# Minibinder interface with archaeal elongation factor 1-beta

Target, archaeal elongation factor 1-beta: MGRVLVTLKILPDGVESNLDELTEKLKNLDVGKFNSIEKEPIAFGLVALKPSYVVEDSGGVSDLLEEKAREIAGVKAAEVVDATLV

Starting binder: SLVGRLIRYYQQQAADLQRLIAAGNTSRALVELLIDALEAHVNEVVEAVPEVDVTEVRRRIDEARRQLAEGPEGVHHALVTIVEILIRELQLLQ

Here is the predicted structure of the unmutated complex.
Amino acid sequence: MGRVLVTLKILPDGVESNLDELTEKLKNLDVGKFNSIEKEPIAFGLVALKPSYVVEDSGGVSDLLEEKAREIAGVKAAEVVDATLV
Amino acid sequence: SLVGRLIRYYQQQAADLQRLIAAGNTSRALVELLIDALEAHVNEVVEAVPEVDVTEVRRRIDEARRQLAEGPEGVHHALVTIVEILIRELQLLQ
């Protein structure tokens, strides 16, 4: 059974979102094991967050990650942007 | 200078957005956030320099909102309009 490193792209609600609080919530998702998080500046102070997680290579796990991230207050959008076997 | 730094800032933002467009890494949510952020930036400029004329910039922002409302094709059109505002309209204010 293989492991997958899944990376999400998270758009916060707006420029005034508390990125530190959002980062802590993303680190504590109850899906797989948190690996790292990067900040990706967009424009005018908007910053996308790109957390990654090591998960089981099983069906639906990426969808579950997206769903759990979308449930966090302050997240406007969440989607998987990369998945690599590890 | 301050003006030169603002021009380079707008050019950098436009280049970053153009790369997102080319990669197909765009969405309605992203464009909504960008329009709101751009409008907020324009409001800050007016607060700092009350005599500045932002009529045309605001018209183009409204155009981007209308394009976004047109459906899926509108997302691309609105994003192009945002890039044009950054490249042309905001630099003309400076």

All structures and binding outcomes here were computed, not measured.

## Helix 1 and the start of helix 2

Swapping binder tyrosine 10 to arginine and leucine 20 to proline likely made a looser binder than the starting design. Neither helix 1 residue had held a steady target contact, and the variant could not be placed reliably on the target. Proline may have disrupted the helix, though its effect was not separated from the arginine's.

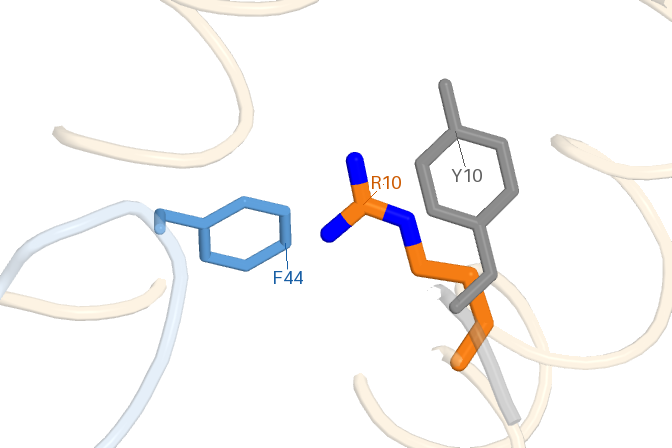
Tyrosine 10 to arginine beside target Phe44, with the old side chain gray, the new one orange and target residues blue. Each close-up shows one of several predicted models, with close polar atoms joined by dashes; only those that persist from model to model count as bonds in the text.

Taken on its own, leucine 30 to lysine in helix 2 appeared to strongly disfavor predicted binding. Leu30 had rested against target Ile42, and with lysine no dependable complex emerged. Burying a charge against that hydrophobic side chain was probably costly.

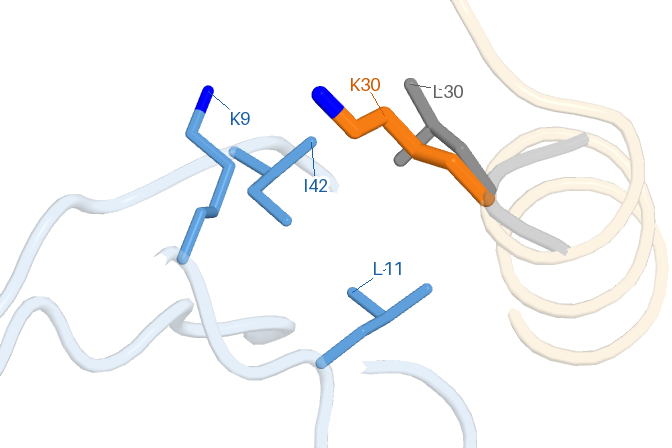
Leucine 30 to lysine, with target Lys9, Leu11 and Ile42.

Benchmarked against the running best, the variant with tyrosine 9 to valine and asparagine 25 to methionine ranked about equally for predicted binding and was not kept. In helix 1, valine gave up the tyrosine's contact with target Phe44, while the loop methionine lost a faint contact with target Lys9. Neither contact seemed essential.

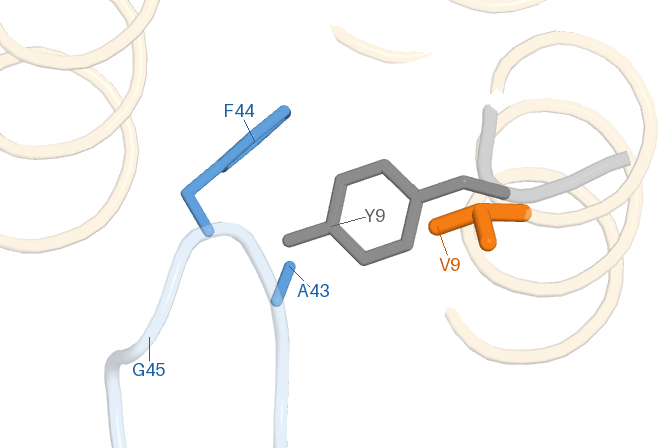
Tyrosine 9 to valine, with target Ala43, Phe44 and Gly45.

## Around target Phe44

Histidine 41 to glutamine in helix 2, compared with the running best, produced much tighter predicted binding and was carried forward. His41 had made no steady target contact, whereas Gln41 lay against target Phe44. Replacing the rigid histidine ring may have let the helix settle more closely around that residue.

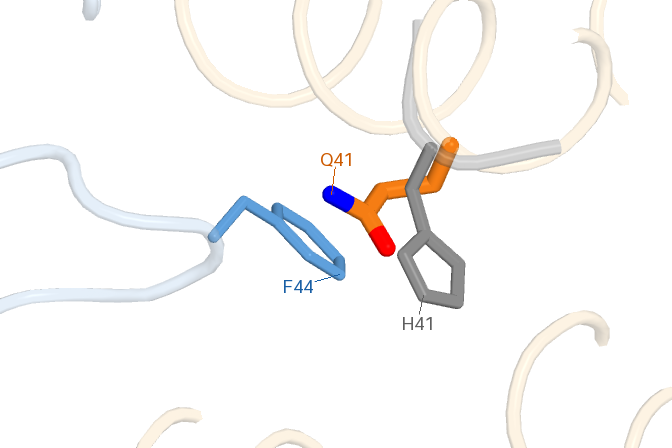
Histidine 41 to glutamine, with target Phe44.

Swapping aspartate 16 to lysine and glutamine 41 to alanine likely left binding neither tighter nor looser, so Asp16 and Gln41 stayed. In helix 1, Asp16 had grazed target Ile42, while Lys16 met target Ala43. Ala41 still touched target Phe44, although binder Leu34 no longer did. Unless the lysine offset a loss, removing histidine may have mattered more than adding glutamine.

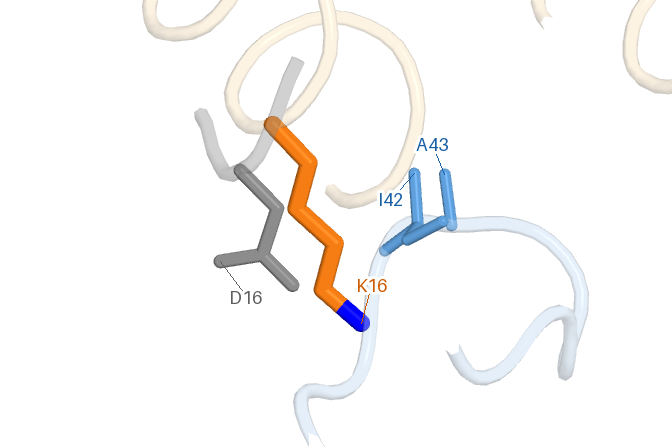
Aspartate 16 to lysine, with target Ile42 and Ala43.

Taken together, aspartate 16 to asparagine and leucine 86 to lysine appeared to strongly disfavor predicted binding. The model gave no trustworthy arrangement of the complex. Leu86 in helix 4 had touched target Phe44, so a charge in that hydrophobic setting seemed the likelier cause than the mild change at position 16.

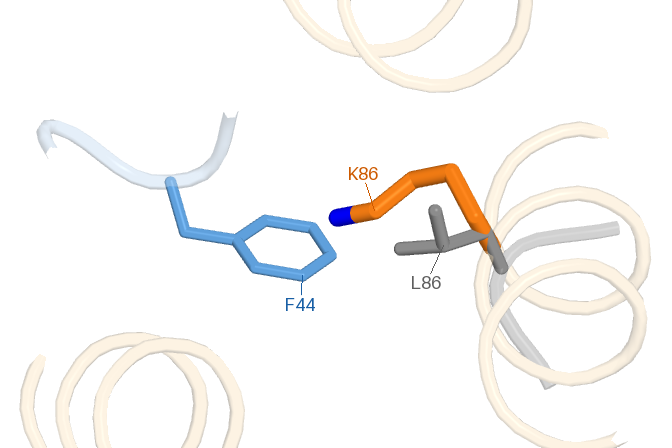
Leucine 86 to lysine, with target Phe44.

## Helix 2 and its neighbors

Against the running best, the variant with glutamine 13 to arginine and leucine 33 to methionine ranked far lower for predicted binding. Gln13 in helix 1 had touched target Phe44 and hydrogen-bonded to its backbone. Leu33 in helix 2 had nestled among target Leu11, Asp13, Leu46 and Lys76. The variant's position was too uncertain to read contacts from, and either swap could have spoiled a close fit.

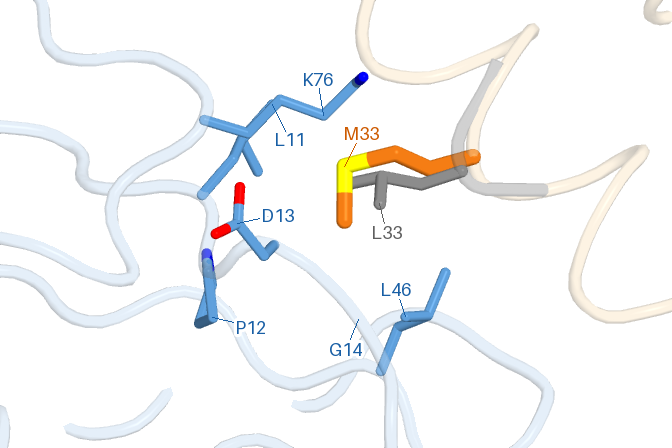
Leucine 33 to methionine, with target Leu11, Pro12, Asp13, Gly14, Leu46 and Lys76.

Leucine 34 to tryptophan in helix 2 produced much looser predicted binding. Leu34 had touched target Phe44 and Leu46. Tryptophan kept the first contact, lost the second and hydrogen-bonded to the backbone of target Ile42. Binder Leu17 shifted from target Ala43 to Phe44, and binder Leu20 settled against target Ile42. The large ring probably distorted the fit by more than its hydrogen bond could repay.

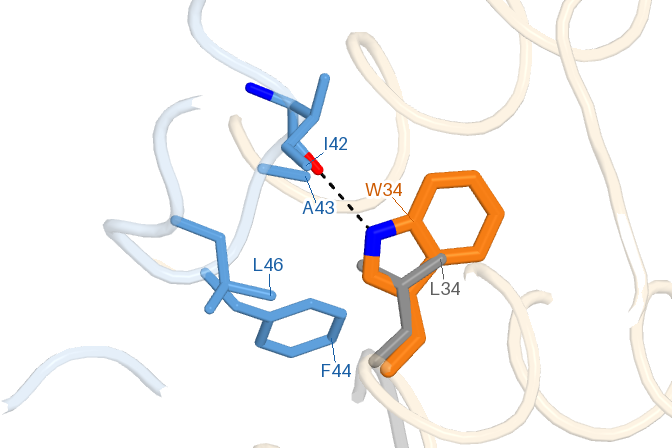
Leucine 34 to tryptophan, with target Ile42, Ala43, Phe44 and Leu46.

Swapping alanine 40 to glycine in helix 2 and aspartate 62 to alanine in helix 3 likely made the binder neither tighter nor looser, and both were dropped. Neither position had a steady target contact before or after. Binder Leu17 picked up a contact with target Phe44, without evident benefit.

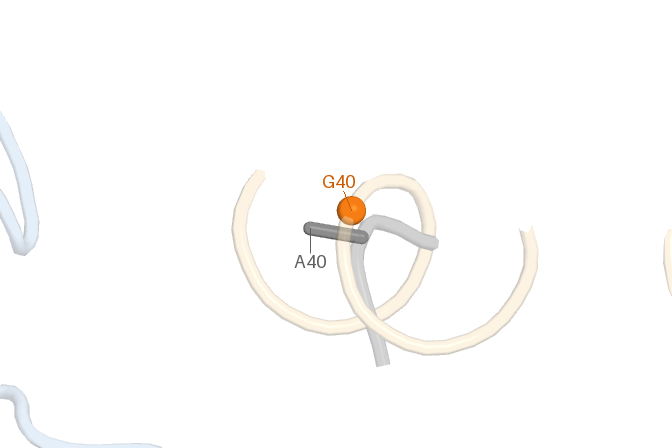
Alanine 40 to glycine, with no target residue near enough to draw.

As a pair, leucine 17 to glutamine and glutamate 32 to arginine appeared to strongly disfavor predicted binding. No reliable bound structure was obtained. Leu17 in helix 1 had covered target Ala43, and Glu32 in helix 2 had formed a salt bridge with target Lys76. Making the first site polar and reversing the charge of the second could each have contributed.

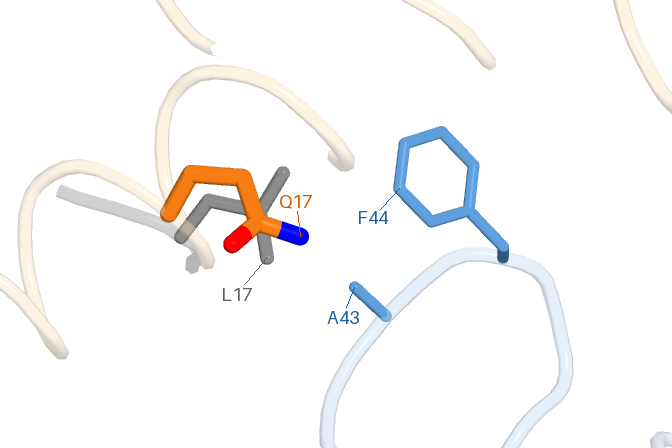
Leucine 17 to glutamine, with target Ala43 and Phe44.

Benchmarked against the running best, the variant with tyrosine 9 to glutamate and leucine 33 to methionine ranked far lower for predicted binding. Glu9 lost the contact with target Phe44, and Met33 kept target Leu11, Leu46 and Lys76 but lost Asp13. Helix 1 contacts rearranged, binder Gln13 lost its hydrogen bond, and binder Ala29 left target Lys76. Since Val9 had been tolerated, suspicion fell on the flexible methionine or the new charge rather than the missing tyrosine.

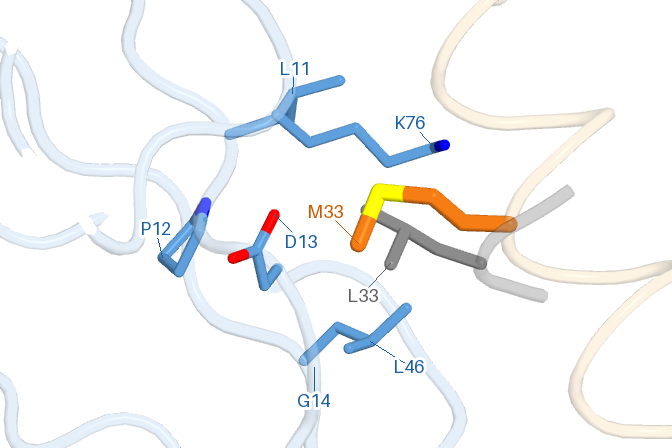
Leucine 33 to methionine, with target Leu11, Pro12, Asp13, Gly14, Leu46 and Lys76.

Glutamine 13 to glutamate with glutamate 32 to aspartate produced looser predicted binding than the running best. Glu13 retained the contact and backbone hydrogen bond with target Phe44 and also reached target Ala43, while Asp32 preserved the salt bridge to target Lys76. The contacts did not explain the decline, though partly burying a charge at position 13 may have carried a cost.

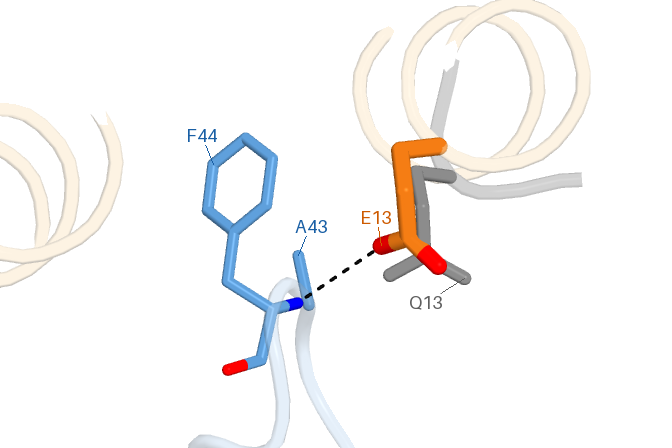
Glutamine 13 to glutamate, with target Ala43 and Phe44.

## Near target Lys9 and Lys76

Swapping leucine 20 to glutamate and glycine 71 to aspartate likely made a tighter binder, and this became the running best. Leu20 had only brushed target Ile42, whereas Glu20 lay against it and formed a salt bridge with target Lys9. Loop position 71 made no steady contact either way. Around target Phe44, binder Gln41 gained a backbone hydrogen bond, and binder Leu17 and Val83 made contact as Leu86 withdrew. Charge pairing may have helped, but neither swap was tested alone.

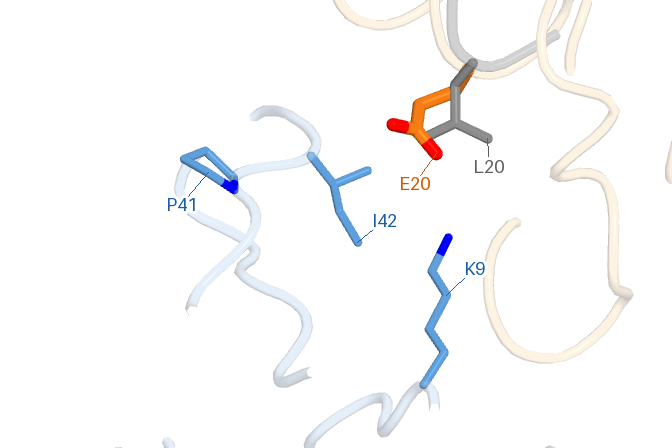
Leucine 20 to glutamate, with target Lys9, Pro41 and Ile42.

Taken together, alanine 29 to aspartate and binder histidine 76 to leucine appeared to favor predicted binding, and both were kept. In helix 2, Asp29 maintained the alanine's contact with target Lys76 and added target Ala77. An acid plausibly suited the nearby lysine, although no salt bridge appeared. Binder position 76 in helix 4 had no steady target contact with either residue, but could have acted through the fold.

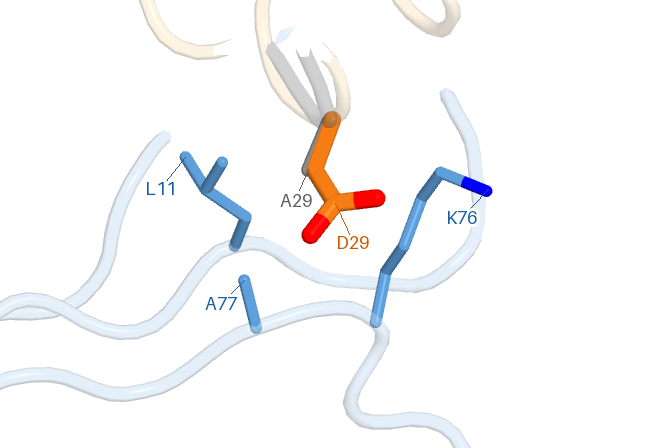
Alanine 29 to aspartate, with target Leu11, Lys76 and Ala77.

## Where helices 1 and 2 meet the target

Against the running best, the variant with leucine 17 to phenylalanine and alanine 37 to glutamine ranked far lower for predicted binding. Phe17 kept target Ala43 and Phe44, and Gln37 in helix 2 added target Val15 to the alanine's contact with Phe44. However, binder Leu33 lost target Leu46, and binder Val83 lost target Phe44. The extra bulk of one or both swaps may have wedged the surfaces apart.

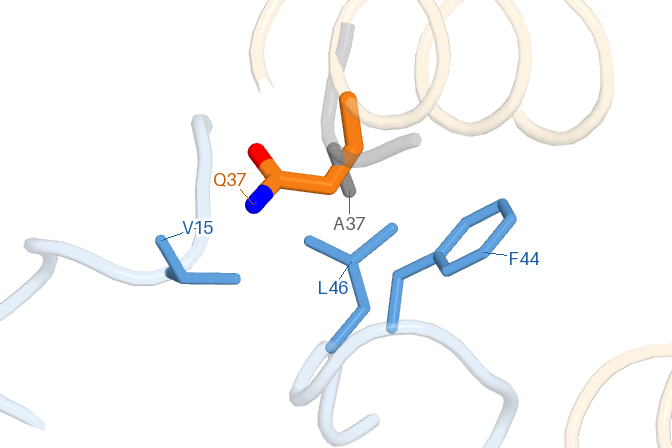
Alanine 37 to glutamine, with target Val15, Phe44 and Leu46.

Glutamate 20 to leucine with leucine 33 to tyrosine produced much looser predicted binding. Position 20 touched target Ile42 either way, and the running best no longer showed the salt bridge to target Lys9. Tyr33 lost target Asp13 but reached target Ile42 and Pro12, hydrogen-bonding to the proline's backbone. Binder Ala37 gained target Leu46, while binder Asp29 and Glu32 both lost target Lys76, salt bridge included. The ring seemed to have displaced those acidic contacts.

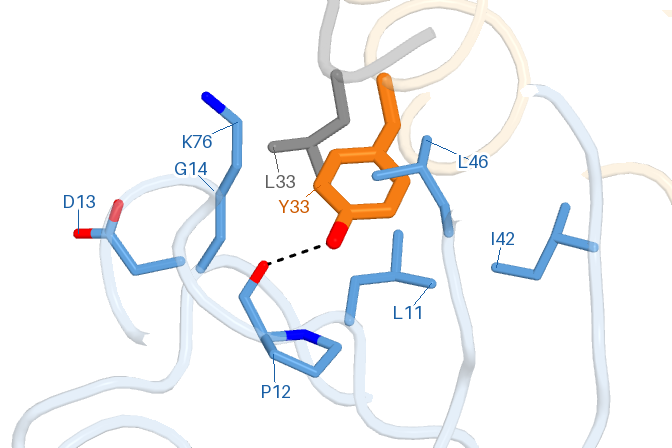
Leucine 33 to tyrosine, with target Leu11, Pro12, Asp13, Gly14, Ile42, Leu46 and Lys76.

Swapping leucine 17 to isoleucine and leucine 33 to tyrosine likely made a much looser binder than the running best. Ile17 kept target Phe44 but lost target Ala43, which binder Asp16 now touched. Tyr33 repeated its previous contacts, and binder Asp29 and Glu32 again lost target Lys76. The same loss alongside two different swaps pointed to the tyrosine, although it was never tested alone.

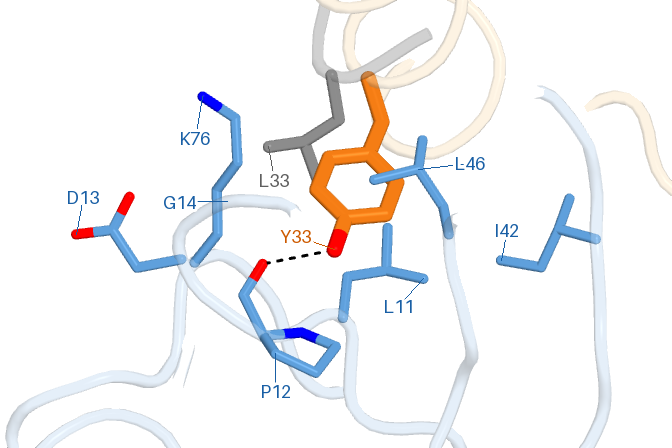
Leucine 33 to tyrosine, with target Leu11, Pro12, Asp13, Gly14, Ile42, Leu46 and Lys76.

## The whole interface

The best design overall carried Glu20, Asp29, Gln41, Asp71 and Leu76. It was predicted to bind much better than the start, with a confidently modelled interface.

Final binder: SLVGRLIRYYQQQAADLQREIAAGNTSRDLVELLIDALEAQVNEVVEAVPEVDVTEVRRRIDEARRQLAEDPEGVLHALVTIVEILIRELQLLQ

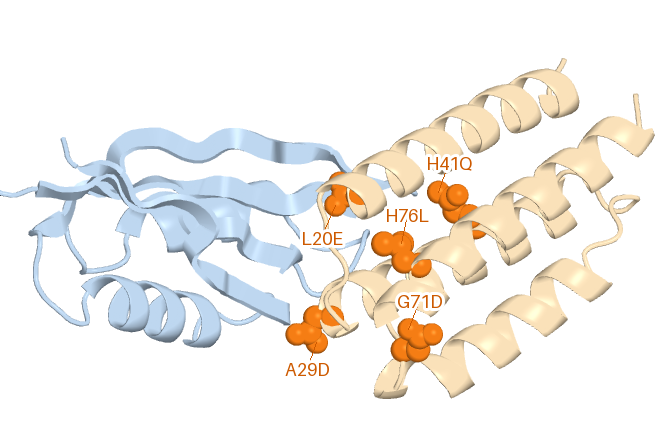
The final complex, with the target pale blue, the binder pale orange and side chains that differ from the start as orange spheres.

The predictions favored a close, mostly hydrophobic enclosure of target Phe44, formed by binder Tyr10, Leu17, Leu34, Ala37, Leu38 and Val83. Binder Gln13 and Gln41 added neutral hydrogen bonds to its backbone, and replacing His41 gave the largest predicted gain. Leucines at binder positions 30, 33 and 34 covered the neighboring patch of target Leu11, Ile42 and Leu46. Acids suited the edge, with binder Asp29 and Glu32 beside target Lys76 and binder Glu20 against target Ile42, near Lys9.

The predictions argued most directly against lysine at binder position 30 and tryptophan at 34. Paired swaps also cautioned against methionine or tyrosine at 33, replacing Leu17, enlarging Ala37, charges at 13 or 86, arginine at 32 and proline at 20. Extra contacts or hydrogen bonds did not improve predicted binding when bulkier side chains displaced the existing fit.